# Antibody Fv design against PurS

The target is PurS from Lactobacillaceae, a subunit of the purine biosynthesis enzyme phosphoribosylformylglycinamidine synthase.

Target sequence: MATVKVLVNFKKSIIDVQGQEVEKIADGMGFKSIEAIRIGKYFEIDISDNTDNEEEIISELSEKLLINPNLEEFTILEER

Starting Fv: VH: QVQLVESGGGVVQPGRSLRLSCAASGFTVKKYKMHWVRQAPGKGLEWVAVIRHKRGKKYYADSVKGRFTISRDNSKNTLYLQMNSLRAEDTAVYYCARVNFPSGSHGTYEVIWGQGTMVTVSS VL: DIQMTQSPSTLSASVGDRVTITCRASQSVGSLLAWYQQKPGKAPKLLIYKASTLQSGVPLRFSGSGSGTEFTLTISSLQPDDFATYYCQQLASGYTFGQGTKVEIK

Backbone model:
């Protein structure tokens, strides 16, 4: 069993509303030096060792299910 | 500069064995999926085998399973194809290829090919 | 292995023609399909990956479409440089190629 890690973020052109709400709360708590907070999603995906197409399959899954391709982008994280 | 150079092709009789080499320069073979692809004279492309990066798991087309073995020697930065029990239908130009599939929204798909080496299996 | 069937096997066309090549998979490959161009004596050249994504440096007259089991490569206005053999390749399970489509001058 292999574990693949995928990070999902909003594209730079898209407003991260949840991140902005966290910024407002942090400012209200006294964290005055924080310029911006952005929130993403993180997936850990276990895939069978029997497949020879891991990168292709995870990319397909990410594009079709894990992101909204109009708003988000993904990165498959390297372990080392 | 990235380069792949195949060698070891030749004329052999059916049932014999041959080992192809693919010497890589400009990159580390262990870091990429490496493939063998063949093309019979006047015919189409046929995928033969892949060795995955890192752990080096190996996969084969049905037409060569049990007869061919893909391998690499990381100290020599070289990919190999051991071909046993050769048949007339194995006659082809054999290419090695480095494949980089995009690892995210911004990655690019790259395929680097060698020049090929000819294997002729005939009696 | 997933089998890939291209049609037609050979296509005769004139410069300026719209050319369509079809590739059918024996089972679903999602969007994991690439198109290659090959000229005699040369290594294949990647044109399209993920069914419809144009590779950098490939002319805009090339386009790809399809998902699942049926895919199409289209050349909107055939040019002299486009007379070649074209291959699809699935990347969902193994890396099998179609048998090729030769595009010849009429």
């Amino acid at each position: 069993m292999a574990t693949v890690k995928v990070l999902v973020n909003f594209k730079k052109s898209i407003i991260d509303v949840q991140g902005q709400e966290v910024e407002k709360i942090a400012d209200g708590m006294g964290f005055k030096s924080i310029e911006a907070i952005r929130i993403g999603k993180y997936f850990e995906i276990d895939i069978s060792d029997n497949t020879d197409n891991e990168e292709e399959i995870i990319s397909e899954l990410s594009e079709k299910l894990l992101i909204n391709p109009n708003l988000e982008e993904f990165t498959i994280l390297e372990e080392r | 500069q990235v380069q792949l150079v195949e060698s070891g092709g030749g004329v052999v009789q059916p049932g014999r064995s041959l080992r192809l080499s693919c010497a890589a320069s400009g990159f580390t073979v262990k870091k990429y999926k490496m493939h063998w692809v063949r093309q019979a004279p006047g015919k189409g492309l046929e995928w033969v085998a892949v060795i995955r990066h890192k752990r080096g798991k190996k996969y084969y087309a049905d037409s060569v399973k049990g007869r061919f073995t893909i391998s690499r020697d990381n100290s020599k930065n070289t990919l190999y194809l051991q071909m046993n029990s050769l048949r007339a239908e194995d006659t082809a130009v054999y290419y090695c290829a480095r494949v980089n599939f995009p690892s995210g929204s911004h990655g690019t798909y790259e395929v680097i090919w060698g020049q090929g080496t000819m294997v002729t299996v005939s009696s | 292995d997933i089998q890939m069937t291209q049609s037609p096997s050979t296509l005769s066309a004139s410069v300026g023609d719209r050319v369509t090549i079809t590739c059918r998979a024996s089972q679903s490959v999602g969007s994991l399909l690439a198109w290659y161009q090959q000229k005699p004596g040369k290594a294949p050249k990647l044109l399209i990956y993920k069914a419809s994504t144009l590779q950098s440096g490939v002319p805009l007259r090339f386009s790809g479409s399809g998902s699942g089991t049926e895919f199409t490569l289209t050349i909107s206005s055939l040019q002299p440089d486009d007379f070649a053999t074209y291959y699809c390749q699935q990347l969902a399970s193994g890396y099998t190629f179609g048998q090729g489509t030769k595009v010849e001058i009429k």

The site is strongly acidic. It comprises a target loop (Asp49 to Asn53), the following helix (Glu54 to Lys64) and a strand (Glu73 to Ile76). Numbering runs sequentially along each chain, with no antibody scheme applied.

All structures and binding changes come from a prediction model's assessment of each interface, and none is measured. Each variant is compared with the parent sequence, the best design up to that point.

## Heavy-chain Ser105Ile

Heavy-chain Ser105Ile, in CDR-H3, makes predicted affinity fall sharply. Serine rests against target Glu73 and hydrogen-bonds to the target Phe74 backbone through both its backbone and its hydroxyl. The variant cannot be placed reliably, but a branched, nonpolar side chain with no hydroxyl plausibly suits this polar strand edge poorly.

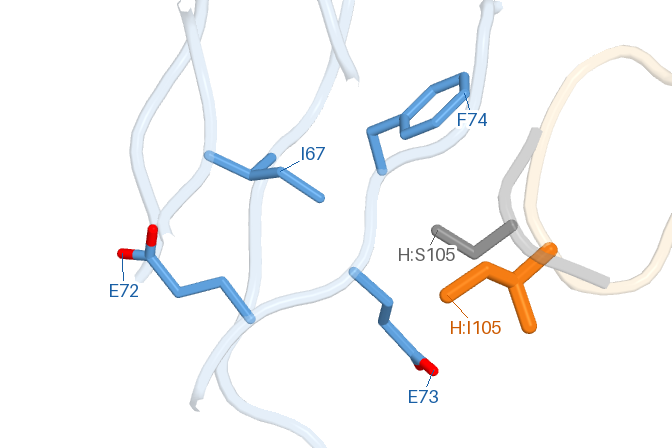
Heavy-chain Ser105Ile near target Glu73 and Phe74, with the old side chain gray, the new one orange and target residues blue. The close-ups each come from a single predicted structure, whose polar contacts are dashed; the discussion ignores those that don't recur across predictions.

## Heavy-chain His106Pro + light-chain Ser93Asp

With heavy-chain His106Pro + light-chain Ser93Asp, computed binding goes down. His106 in CDR-H3 lies against target Glu73 and hydrogen-bonds to it, while Ser93 in CDR-L3 only grazes target Asp52 and Asn53. Proline cannot donate a hydrogen bond and aspartate adds charge near an acid, but the modelled complex is too uncertain to separate these effects.

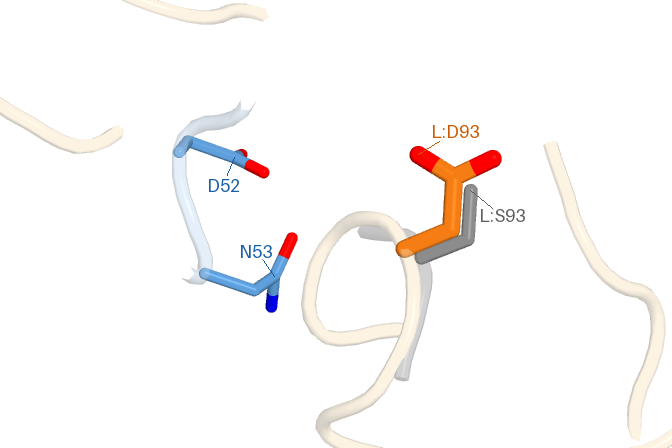
Light-chain Ser93Asp beside target Asp52 and Asn53.

## Heavy-chain Ser103Ile + light-chain Leu91Ser

Predicted affinity decreases for heavy-chain Ser103Ile + light-chain Leu91Ser. Ser103 in CDR-H3 pairs backbones with target Ile76. Leu91 in CDR-L3 leans on target Glu56, and its backbone bonds to target Asn53. No dependable binding mode emerges; isoleucine may disturb the pairing, or serine may be too small to cover Glu56.

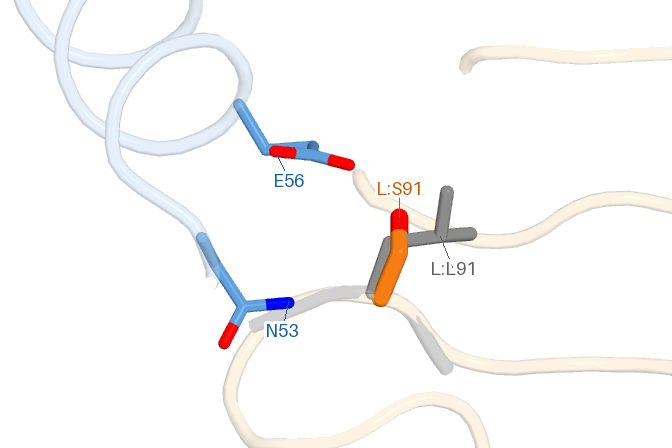
Light-chain Leu91Ser with target Asn53 and Glu56.

## Heavy-chain Arg52Asn + Phe101His

Heavy-chain Arg52Asn + Phe101His leaves predicted affinity about level. In CDR-H2, arginine's salt bridge to target Glu54 gives way to a faint asparagine contact with target Asp52. In CDR-H3, histidine keeps phenylalanine's packing on target Glu55 and Glu56 but loses Ser59. The bridge appears dispensable here, and another ring seems acceptable. The parent sequence stays.

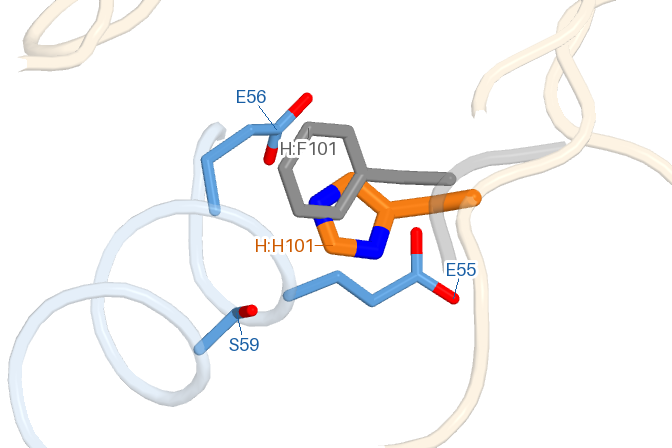
Heavy-chain Phe101His against target Glu55, Glu56 and Ser59.

## Light-chain Leu32Asp + Lys50Tyr

Computed binding goes down steeply with light-chain Leu32Asp + Lys50Tyr. Leu32 in CDR-L1 lies across target Glu56 and Glu60, and Lys50 in CDR-L2 forms a salt bridge with target Glu63. The variant's placement is unresolved. Electrostatics is a likely cause, since the pair adds an acid and removes a base opposite a row of glutamates.

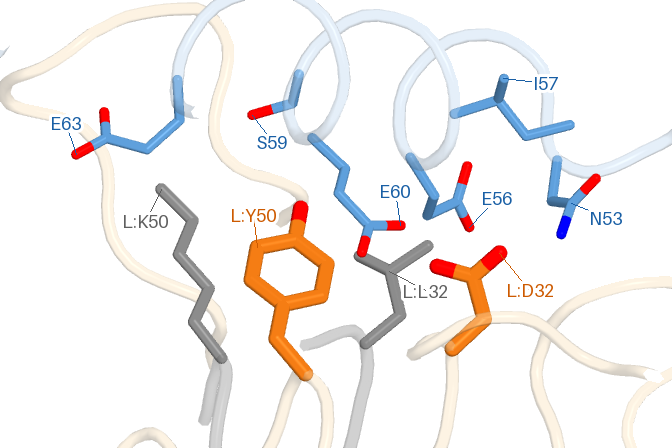
Light-chain Leu32Asp + Lys50Tyr facing target Glu56, Glu60 and Glu63.

## Heavy-chain Phe101Asp + light-chain Ala92Leu

Heavy-chain Phe101Asp + light-chain Ala92Leu lowers predicted affinity. Phe101 covers target Glu55, Glu56 and Ser59, while Ala92 in CDR-L3 just brushes target Asn53 and Ile57. The new contacts are unclear. Aspartate could be repelled by the glutamates, and leucine could crowd its loop.

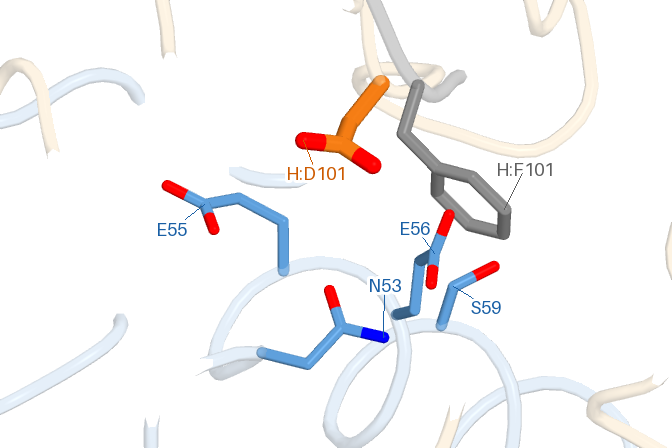
Heavy-chain Phe101Asp near target Glu55, Glu56 and Ser59.

## Heavy-chain Tyr59Trp + light-chain Leu32Phe

Predicted affinity falls with heavy-chain Tyr59Trp + light-chain Leu32Phe. Tyr59 in CDR-H2 hydrogen-bonds to the backbone of target Asp49 and Thr51 and sits against Thr51 and Asp52. Tryptophan lacks that hydroxyl, and phenylalanine may fit the target helix less well than leucine. Without a trustworthy complex, either could be responsible.

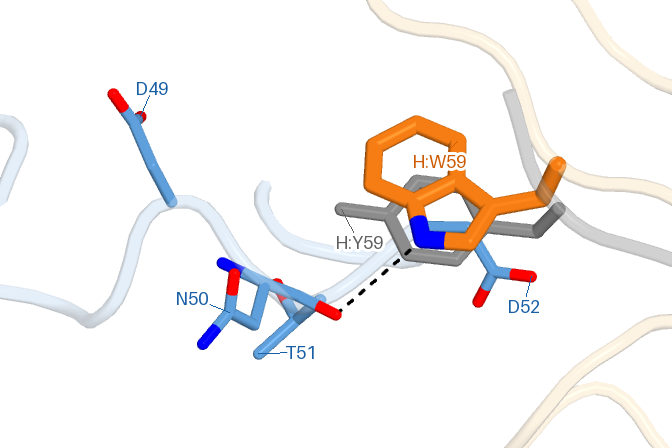
Heavy-chain Tyr59Trp at the target loop from Asp49 to Asp52.

## Heavy-chain Gly104Asp + light-chain Leu32Phe

For heavy-chain Gly104Asp + light-chain Leu32Phe, computed binding goes down and the docking is uncertain. Gly104 in CDR-H3 skims target Phe74 to Ile76, between the serines that pair with that strand, so its flexibility may matter. Leu32Phe recurs in a variant with lower predicted affinity, but is never tested alone.

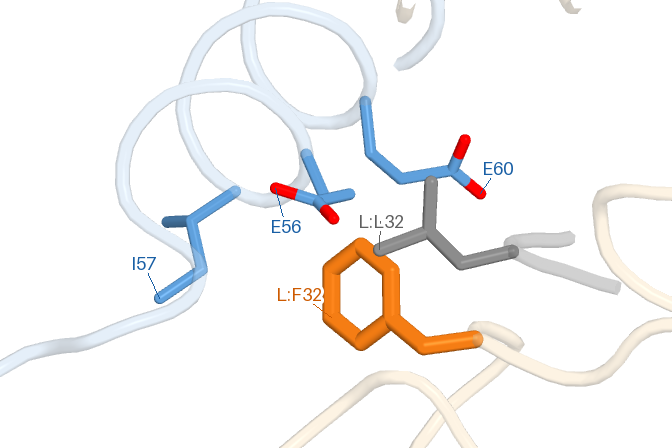
Light-chain Leu32Phe beside target Glu56, Ile57 and Glu60.

## Heavy-chain Lys33Arg + Pro102Phe

Heavy-chain Lys33Arg + Pro102Phe decreases predicted affinity. Lys33 in CDR-H1 bridges to target Glu55 and Glu56 and bonds to the Asp52 backbone. Pro102 in CDR-H3 hardly reaches target Ser59. Arginine keeps the charge, so its shape or the loss of proline's rigidity may be the cause, though no clear structure confirms either.

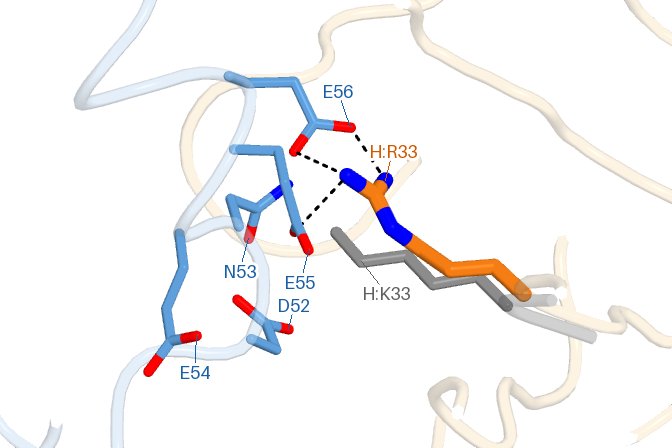
Heavy-chain Lys33Arg near target Asp52, Glu55 and Glu56.

## Light-chain Ser93Asp

On its own, light-chain Ser93Asp leaves computed binding essentially unchanged. The aspartate sits near the like charge of target Asp52, while heavy-chain Lys54 gains a salt bridge to target Glu54, perhaps compensating. This points to heavy-chain His106Pro as the likelier cause of the earlier paired decrease. The parent sequence is retained.

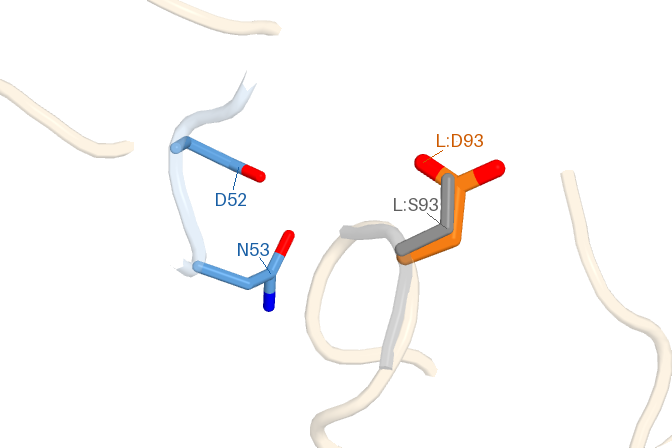
Light-chain Ser93Asp next to target Asp52 and Asn53.

## Heavy-chain Ser105Asn + light-chain Ala92Val

Predicted affinity decreases with heavy-chain Ser105Asn + light-chain Ala92Val. Asparagine is polar but may not reproduce serine's bond to the target Phe74 backbone, and valine adds bulk near target Asn53 and Ile57. The model settles on no firm arrangement, leaving both explanations open.

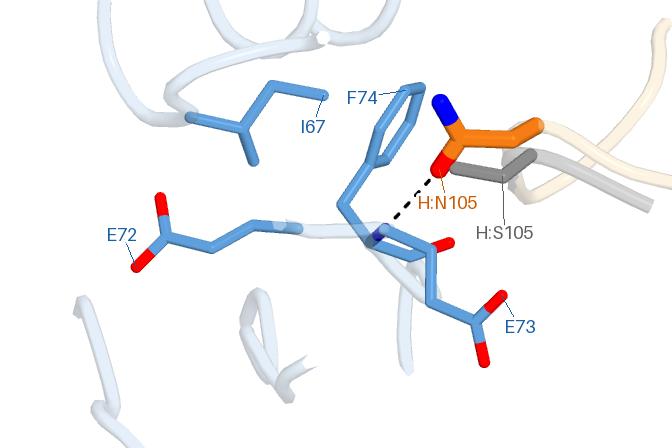
Heavy-chain Ser105Asn by target Glu73 and Phe74.

## Heavy-chain Phe101Ser + light-chain Lys50Asn

Heavy-chain Phe101Ser + light-chain Lys50Asn sends computed binding down. The pair removes both the ring lying on the target helix and the charge that meets target Glu63. Either loss could matter, and the resulting contacts cannot be read reliably.

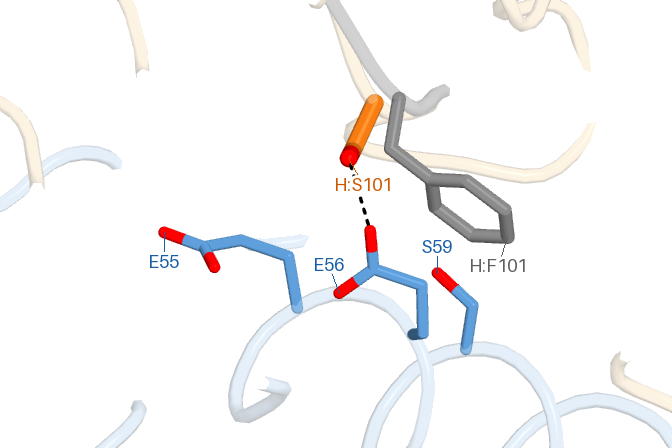
Heavy-chain Phe101Ser opposite target Glu55, Glu56 and Ser59.

## Light-chain Gly30Leu + Ser93Met

Predicted affinity holds roughly steady with light-chain Gly30Leu + Ser93Met. Leu30 in CDR-L1 packs against target Glu60, which glycine only skirted, while Met93 scarcely meets target Asn53. Light-chain Leu32 gains contact with target Ile57, but light-chain Leu91 loses its packing on target Glu56. These peripheral positions seem to accept bulk without benefit, and neither change is kept.

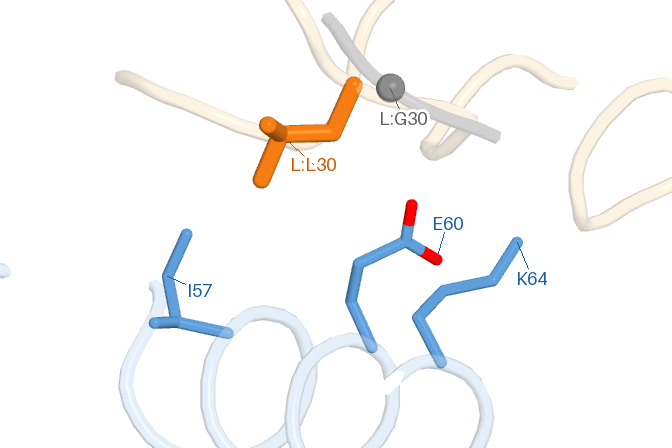
Light-chain Gly30Leu near target Ile57, Glu60 and Lys64.

## Heavy-chain Tyr59Thr + Pro102Thr

With heavy-chain Tyr59Thr + Pro102Thr, predicted affinity falls. Threonine at 59 has a hydroxyl but probably lacks tyrosine's reach to the target Asp49 and Thr51 backbone. Replacing Pro102 may also loosen CDR-H3. The complex is too poorly defined to decide.

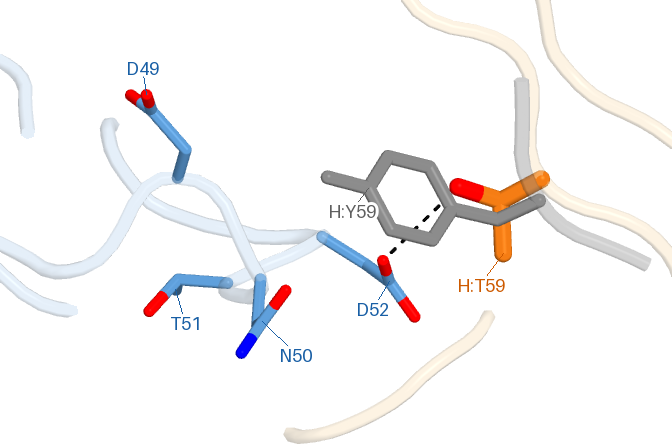
Heavy-chain Tyr59Thr facing target Asp49, Thr51 and Asp52.

## Heavy-chain Val99Thr + light-chain Ser93Asp

With heavy-chain Val99Thr + light-chain Ser93Asp, predicted affinity rises. Neither valine nor threonine at 99, in CDR-H3, touches the target consistently. Asp93 again lies near target Asp52, the heavy-chain Lys54 bridge to target Glu54 reappears, and light-chain Ser31 gains a hydrogen bond to target Glu60.

Since Ser93Asp alone is neutral, the gain appears to need Thr99. The contacts do not explain how, although an effect on loop shape is possible. Both changes enter the parent sequence.

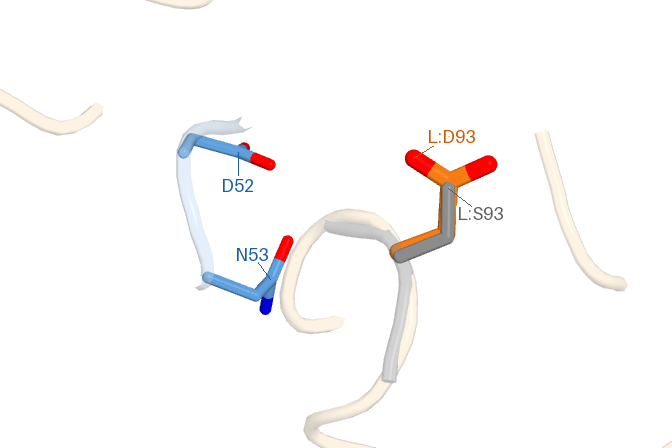
Light-chain Ser93Asp alongside target Asp52 and Asn53.

## Heavy-chain Ser105Arg + light-chain Tyr95Asn

Computed binding goes up for heavy-chain Ser105Arg + light-chain Tyr95Asn. Arg105 gives up serine's bonds to the target Phe74 backbone but forms salt bridges with target Glu63 and Glu73. It also packs against target Ile67, Pro69 and Phe74, and approaches the positive target Lys11.

In CDR-L3, Tyr95 lies across target Asp52, Asn53 and Glu56, whereas the smaller Asn95 simply hydrogen-bonds to Asp52. Heavy-chain Lys33 and Arg52 gain interactions with that aspartate, while Lys33 loses its bridge to target Glu55. This variant alone cannot apportion the gain, and both changes are carried forward.

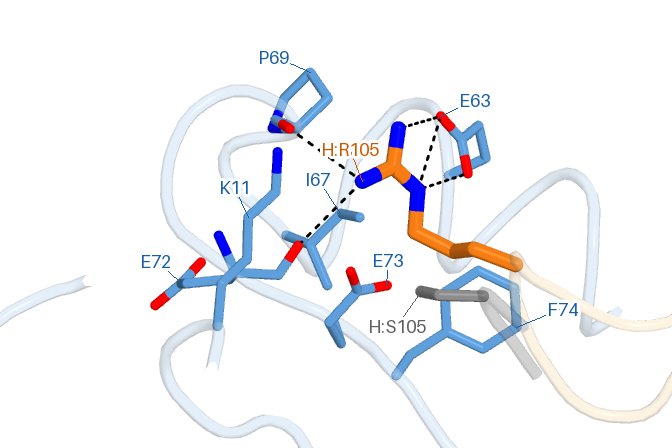
Heavy-chain Ser105Arg among target Lys11, Glu63, Ile67, Pro69, Glu73 and Phe74.

## Heavy-chain Arg105Ser

The reversion heavy-chain Arg105Ser increases predicted affinity and is kept. Serine restores the hydrogen bonds to the target Phe74 backbone, and light-chain Lys50 regains its salt bridge with target Glu63. Arginine may have competed for that glutamate or been repelled by target Lys11, despite its broader contacts.

Light-chain Tyr95Asn is now the only difference from the parent sequence of two steps earlier, so it accounts for the net gain. It may work by giving the heavy chain better access to target Asp52.

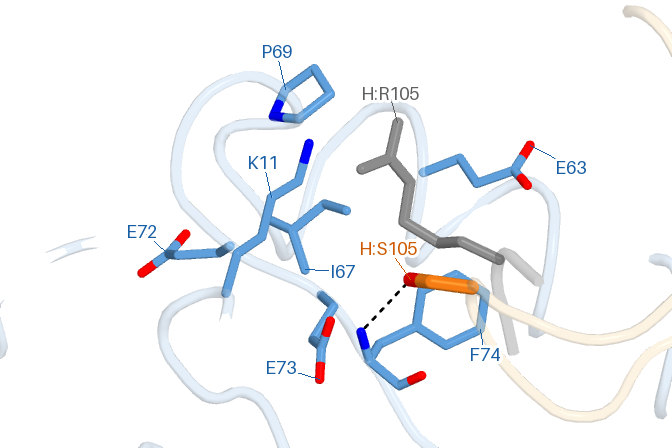
Heavy-chain Arg105Ser with target Lys11, Glu63, Glu73 and Phe74.

## Final design

The best design carries heavy-chain Val99Thr + light-chain Ser93Asp + light-chain Tyr95Asn. Its predicted affinity is far above that of the starting Fv, and the modelled interface is moderately confident.

Final Fv: VH: QVQLVESGGGVVQPGRSLRLSCAASGFTVKKYKMHWVRQAPGKGLEWVAVIRHKRGKKYYADSVKGRFTISRDNSKNTLYLQMNSLRAEDTAVYYCARTNFPSGSHGTYEVIWGQGTMVTVSS VL: DIQMTQSPSTLSASVGDRVTITCRASQSVGSLLAWYQQKPGKAPKLLIYKASTLQSGVPLRFSGSGSGTEFTLTISSLQPDDFATYYCQQLADGNTFGQGTKVEIK

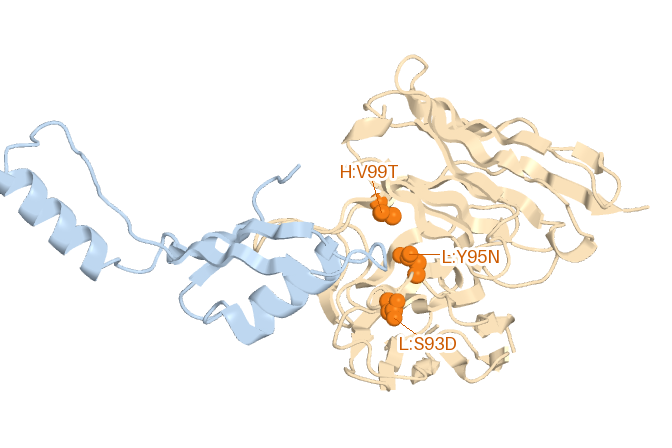
The final complex, with the target pale blue, the Fv pale orange and side chains that differ from the start as orange spheres.

## What the predictions favor

At the target loop, the predictions favor polar and basic partners around Asp52: a small amide at light-chain 95, with heavy-chain Lys33 and Arg52. Heavy-chain Tyr59 supplies a long-reaching hydroxyl for the loop's backbone, and heavy-chain Lys57 pairs with target Asp49.

Along the target helix, they favor a ring at heavy-chain 101, leucines at light-chain 32 and 91, and a positive charge at light-chain 50 for target Glu63. At the target strand, they favor the heavy-chain Ser103, Gly104, Ser105 and His106 stretch, which pairs with the backbone and engages target Glu73. Behind it, threonine is preferred at heavy-chain 99.

The clearest change to avoid is isoleucine at heavy-chain 105, where even arginine trails serine. Other cautions rest on paired changes: acids facing the helix glutamates, loss of light-chain Lys50, replacement of heavy-chain Tyr59, Pro102 or His106, and extra bulk at light-chain 32 or 92. Light-chain 30 and 93 appear permissive.